Researcher: Which surface of the target does this binder cover? The target is a putative tail fiber assembly protein from Yersinia, possibly just one domain of it, and the binder is a 91-residue minibinder.

Target sequence: MTTYIYSAKNNAFFPVDYLDDYSHWDLSDAVEVSDGVAMEFMGGAPIGKVRAAGVDGHPCWTDKPPALPLSDDELASLARQYRDAFIVATDNMMVSDYSIDDIPLTSTQRTELTVTRAAYRSWPTLAGWPLIELPVIGESDKSRWLLIEAVNNGYVVPEWPPEFR

Starting binder: MRFRGNIAFVPKYLRKQIKVILKDNEDWDVEILYEYEDEEDGYVEYEVEVDVDSDELVEELREALEEFIKLRLGPPIQIIFDPIPPEREEQ

Backbone model:
Amino acid sequence: MTTYIYSAKNNAFFPVDYLDDYSHWDLSDAVEVSDGVAMEFMGGAPIGKVRAAGVDGHPCWTDKPPALPLSDDELASLARQYRDAFIVATDNMMVSDYSIDDIPLTSTQRTELTVTRAAYRSWPTLAGWPLIELPVIGESDKSRWLLIEAVNNGYVVPEWPPEFR
Amino acid sequence: MRFRGNIAFVPKYLRKQIKVILKDNEDWDVEILYEYEDEEDGYVEYEVEVDVDSDELVEELREALEEFIKLRLGPPIQIIFDPIPPEREEQ
Repeated sequence: MTTYIYSAKNNAFFPVDYLDDYSHWDLSDAVEVSDGVAMEFMGGAPIGKVRAAGVDGHPCWTDKPPALPLSDDELASLARQYRDAFIVATDNMMVSDYSIDDIPLTSTQRTELTVTRAAYRSWPTLAGWPLIELPVIGESDKSRWLLIEAVNNGYVVPEWPPEFR
Repeated sequence: MRFRGNIAFVPKYLRKQIKVILKDNEDWDVEILYEYEDEEDGYVEYEVEVDVDSDELVEELREALEEFIKLRLGPPIQIIFDPIPPEREEQ
């Protein structure tokens, strides 16, 4: 059996016998809790509830937030964020001496890069936007070098458009 | 050291991005135990186990999740990490 303390600041339970292991956490607010409280709140939440810190510094169950509203403006804002993610991930490739493994981009690759970025920049002007697919990245019959390089630079291919509508 | 994590109120359309973030740093060693989808609300909830060499790495993971979802639509995500005590073997 392990005794726990609860930290409201961290909304977390810490095993008393091992507190020295958690030196980067501020546990100054922690309170002792009974085994029953620890078992209840570290277990699964009741339907419609989530664990939160109570005003008394002890854990409590609070109501789940309301359904996620997505207006046309919110969808447009998110779509622009996804467009911008590609542009940001490929900005460094636009310098004239950019290279992959010490090999400069070919003129064909530079054209694919600039055409794809232009397609992304113009994407919001297309019919049906924002609920249309993002432009295709680097459609080369031989390779998908531009997508691979963007991912290597941190690009995360988004799920878009959302399916819950 | 191990932590049991719960990541809730993730908008369903961010599911792929969250999974990439969880795998972004090998030092975090995150295992997704369960994925719960709330069809009515459009949220996904994850239960994870995190195995790290120091508790500071859990805070780095929390910051990475929060920074990525900053300004996303909906409520702030909920991120809970509970330490898992070392196992005691009785022989």

Modeller: It covers the target's strand around F13 and F14, neighbouring R51 and the loop from Y22 to W25, then extends past P65 and L70 to the tail around E159. All the structures and effects on binding here are computational predictions, not measurements.

Researcher: The first trial is E59N, in the binder's second helix, where E59 only grazes the target's W25. How would it change the interaction?

Modeller: It is predicted to strengthen it, and becomes the current lead. N59 rests against W25, and the binder's D55 gains a backbone hydrogen bond to that tryptophan, though binder I80 loses touch with target N11. A neutral side chain probably sits more comfortably by the aromatic ring than a charged one.

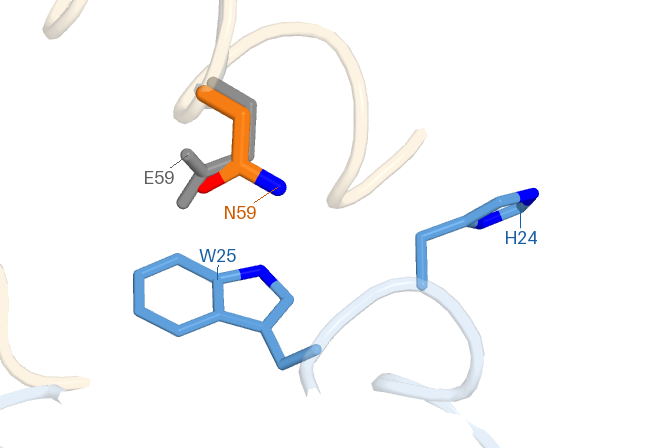
E59N near target H24 and W25, with the old side chain gray, the new one orange and target residues blue. The close-ups each come from a single predicted structure, whose polar contacts are dashed; only those that persist from model to model count as bonds in the text.

Researcher: F81, in the binder's fourth strand, brushes target A12 and W25. Would one anticipate F81I to bind less well than the current lead?

Modeller: Yes, weaker binding is anticipated, so F81 stays. Isoleucine makes the same faint contacts, but D55's backbone hydrogen bond to W25 disappears. The effect may be indirect, through the binder's own packing.

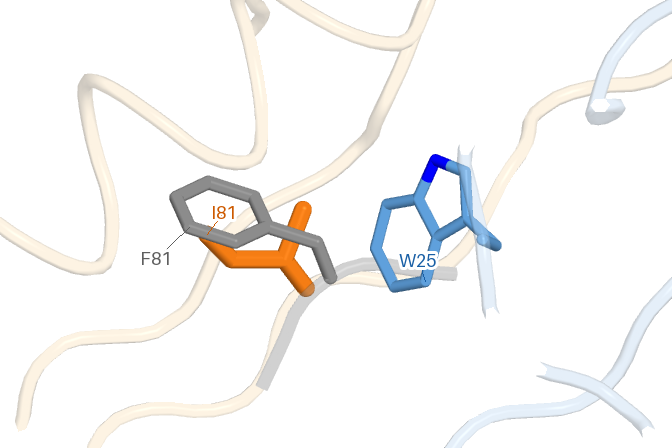
F81I with target W25.

Researcher: D55, in the second helix, lies against target Y22, H24 and W25, and hydrogen bonds with S23, H24 and W25. Would D55V make the binder better?

Modeller: Probably not; predicted binding is far worse, and D55 is retained. Valine touches only W25, and binder E56 loses contact with H24. Aspartate seems to anchor this loop through hydrogen bonds that a hydrocarbon side chain cannot replace.

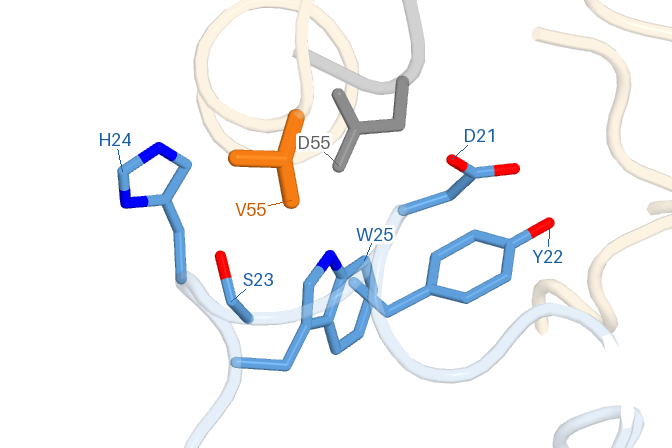
D55V beside target D21, Y22, S23, H24 and W25.

Researcher: The current lead's N59 rests on target W25. Should N59Q go into the affinity-maturation round?

Modeller: It's optional; predicted binding seems unaffected, and the lead keeps N59. The longer glutamine holds the W25 contact and reaches the target's H24 backbone with a hydrogen bond. That may gain little because water offers similar bonds.

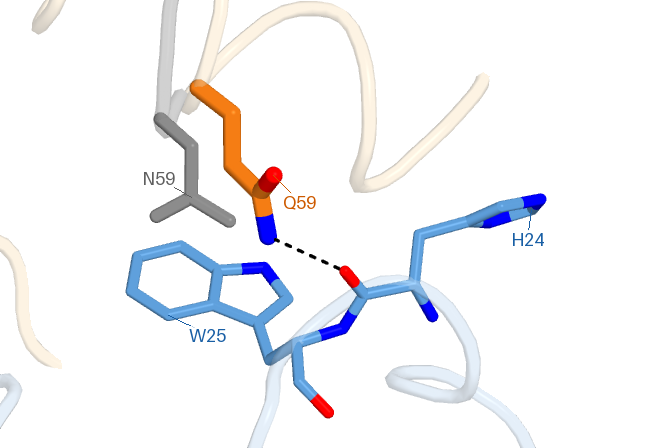
N59Q with target H24 and W25.

Researcher: V58, on the same helix, also leans on target W25. Is V58A a gain-of-affinity mutation?

Modeller: No, computed affinity is about the same, so V58 remains. Alanine hardly reaches W25, while contacts appear elsewhere, including binder L73 with target L78. Either these compensate or the valine contributes little.

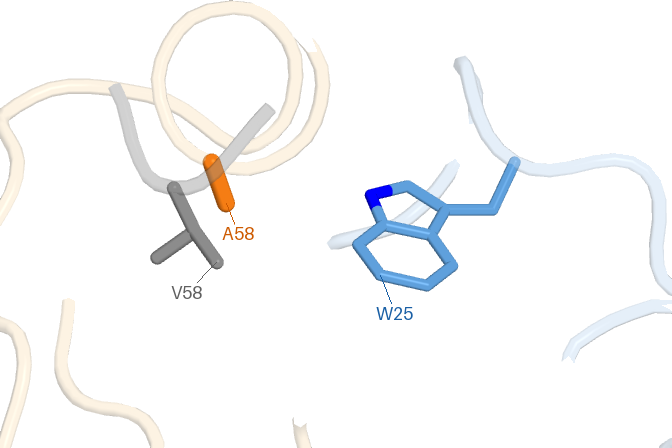
V58A with target W25.

Researcher: How would N59I change the interaction, given N59's contact with target W25?

Modeller: It would strengthen it in the model, making this the current lead. I59 nestles against both H24 and W25, and binder R62 gains a hydrogen bond to target N10. A branched hydrophobic side chain plausibly covers the two rings better than glutamate or either amide.

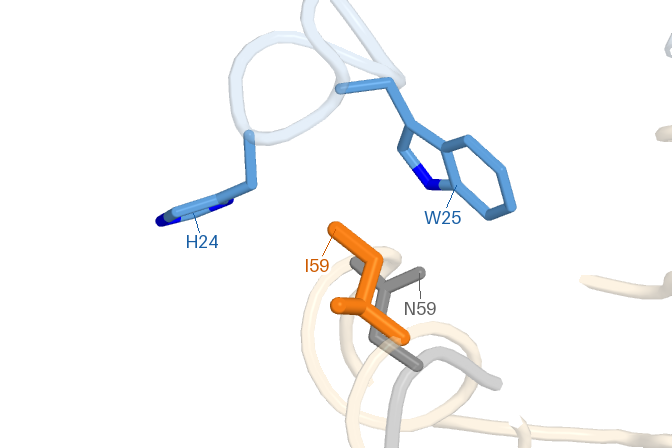
N59I with target H24 and W25.

Researcher: L71, further along that helix, has no lasting target contact. Would one anticipate weaker binding from L71H?

Modeller: No, comparable binding is anticipated, and the lead is unchanged. Histidine just skims target Q81, probably too lightly to matter.

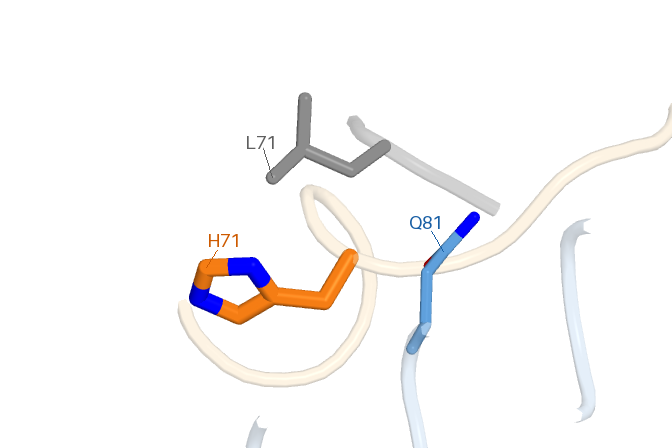
L71H with target Q81.

Researcher: I84, in the loop after the binder's fourth strand, grazes target Y22. Would I84A improve the binder?

Modeller: Probably not; it looks worse in the prediction, so I84 stays. Alanine has no persistent target contact, while binder Q17 gains one with target P158. Losing so faint a touch hardly explains the result; isoleucine may help hold the loop in shape.

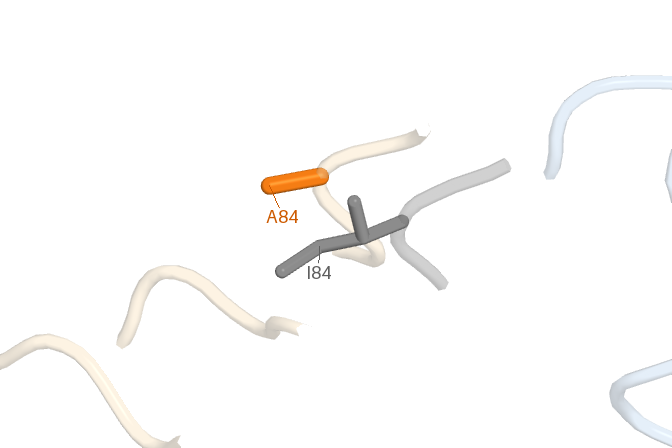
I84A, with no target residue close enough to draw.

Researcher: K12, in the binder's first helix, is in marginal contact with target E159. Should K12R go forward for maturation?

Modeller: It's optional, with no apparent change in predicted binding, and K12 stays. Arginine brushes both E159 and E163. Either side chain offers this acidic patch a positive charge, which may be why they are interchangeable.

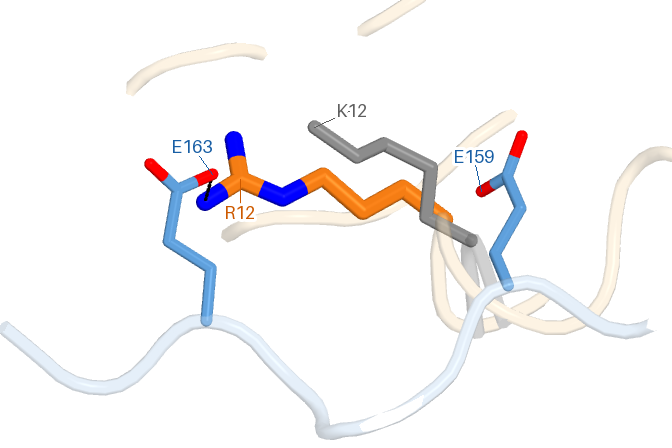
K12R with target E159 and E163.

Researcher: E56, in the second helix, sits against target H24. Does E56A gain affinity?

Modeller: No, modelled affinity is essentially unchanged, and the lead keeps E56. Alanine still touches H24, suggesting that the carboxylate adds little here.

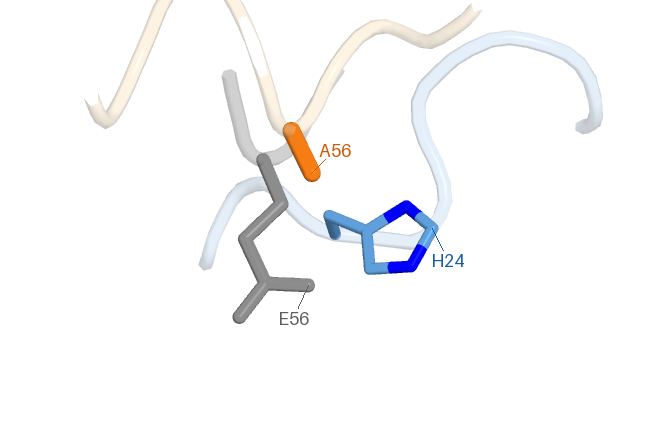
E56A with target H24.

Researcher: P83, in the binder's fourth strand, contacts target F14, P15 and Y22. What would P83A do to the interaction?

Modeller: It is expected to strengthen it, and becomes the current lead. A83 keeps F14 and Y22, gives up P15, and forms a backbone-to-backbone hydrogen bond with target F13. Proline lacks an amide hydrogen, so alanine probably lets the strands pair better while remaining small enough to fit. Binder F3 also reaches F14, D82 settles against F13, and Q78 hydrogen bonds to the R51 backbone, though binder P75 loses target L68.

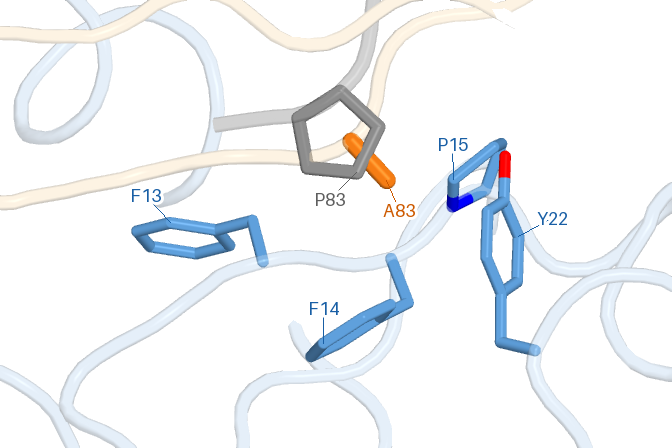
P83A among target F13, F14, P15 and Y22.

Researcher: A83 now bonds to target F13 and fits against F14 and Y22. Would one expect A83E to bind less well than the current lead?

Modeller: Yes, much weaker binding is expected, so A83 stays. The model cannot place this binder reliably, leaving no new contacts to interpret. Glutamate has an amide hydrogen too, so the likely trouble is forcing a larger, charged side chain against the aromatic rings.

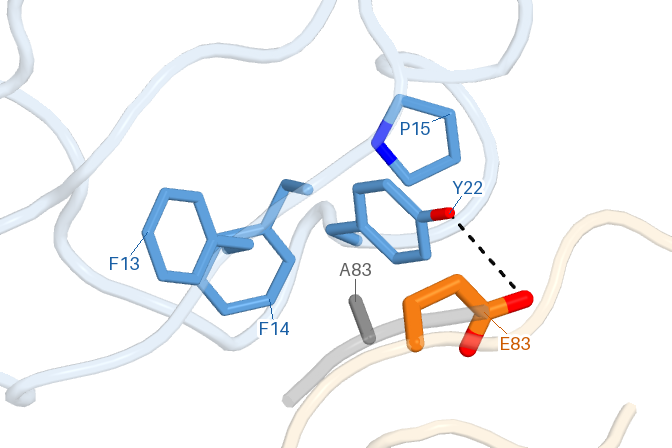
A83E with target F13, F14, P15 and Y22.

Researcher: In the current lead, the binder's F81 brushes only target A12. Would F81I make this version better?

Modeller: Probably not; predicted binding looks unchanged, and F81 is kept. Isoleucine also skims A12, while a few contacts fade elsewhere, including binder F3 with target F14. The same mutation looked harmful before I59 and A83 were present, so its cost appears to depend on the surrounding sequence.

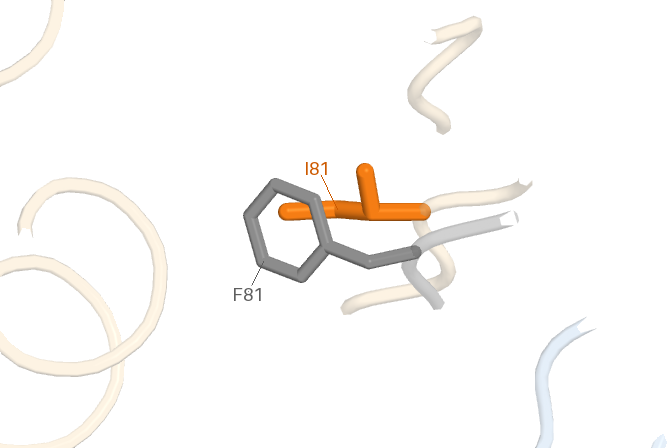
F81I, with no target residue near enough to draw.

Researcher: F9, in a binder loop, lies against target V50 and K64. Does F9Y belong in the maturation round?

Modeller: It's optional; computed binding seems unaffected, so F9 remains. Tyrosine keeps both contacts and adds target G48 and K49, hydrogen bonding to their backbone. However, binder K12 loses a salt bridge with target E163, and binder Y43 no longer rests on target A67. The gains and losses may cancel.

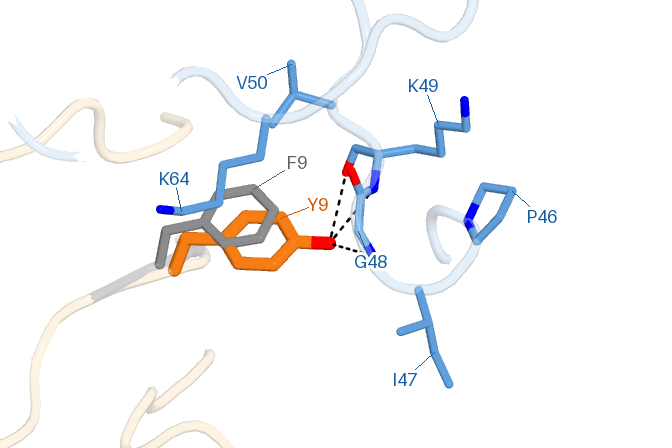
F9Y beside target P46, I47, G48, K49, V50 and K64.

Researcher: G74, in the loop after the binder's second helix, makes no consistent target contact. Is G74A a gain-of-affinity mutation?

Modeller: No, predicted affinity holds about level, and G74 stays. Alanine finds no stable partner either, so its methyl group seems to offer nothing. A few distant contacts lapse, such as binder K16 with target V156, without evident cost.

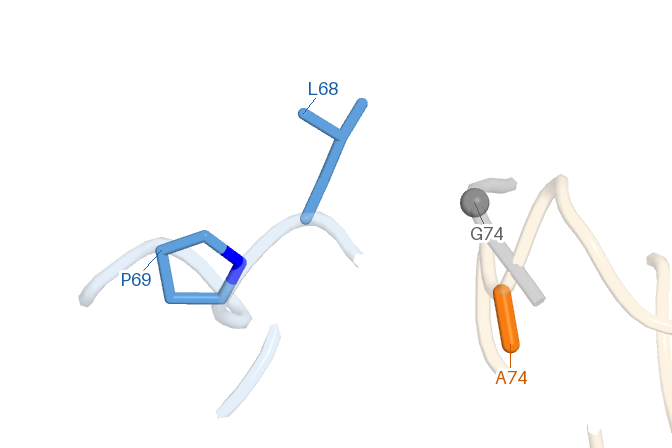
G74A with target L68 and P69.

Researcher: Which design comes out best overall?

Modeller: The one carrying E59I, reached by way of asparagine, and P83A. It is predicted to bind far better than the starting binder, with a confidently modelled interface.

Final binder: MRFRGNIAFVPKYLRKQIKVILKDNEDWDVEILYEYEDEEDGYVEYEVEVDVDSDELVIELREALEEFIKLRLGPPIQIIFDAIPPEREEQ

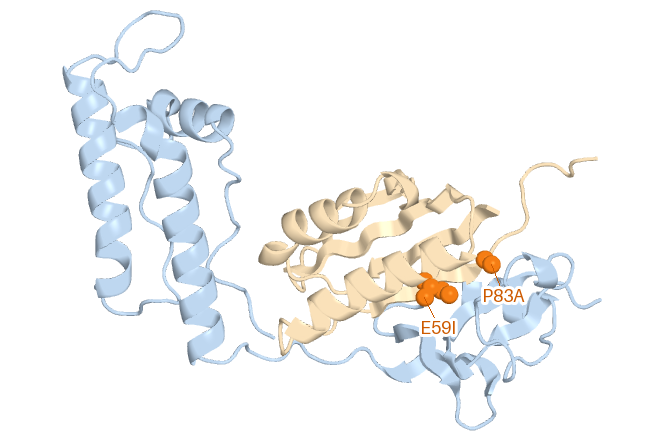
The whole final complex, with the target pale blue, the binder pale orange and side chains that differ from the start as orange spheres.

Researcher: What does this target want from a binder?

Modeller: The predictions favor close engagement at two neighbouring sites. At the target's Y22 to W25 loop, they favor aspartate at binder position 55 for hydrogen bonding and hydrophobic isoleucine at 59 to cover H24 and W25. Along the target's F13 strand, they favor a small residue with a free backbone amide at binder position 83, such as alanine. Beside it, binder D82 forms a salt bridge with target R51, although no trial tests its importance.

Binder positions 9, 12, 56, 58, 71 and 74 each tolerate the mutation tried, and extra hydrogen bonds alone do not guarantee a predicted gain. I84 is worth keeping despite its sparse contact, and F81 is the safer choice at its position. Above all, the predictions argue against trading D55's hydrogen bonds for a hydrophobic side chain, or pushing a bulky charged residue from position 83 against the target's F14 and Y22.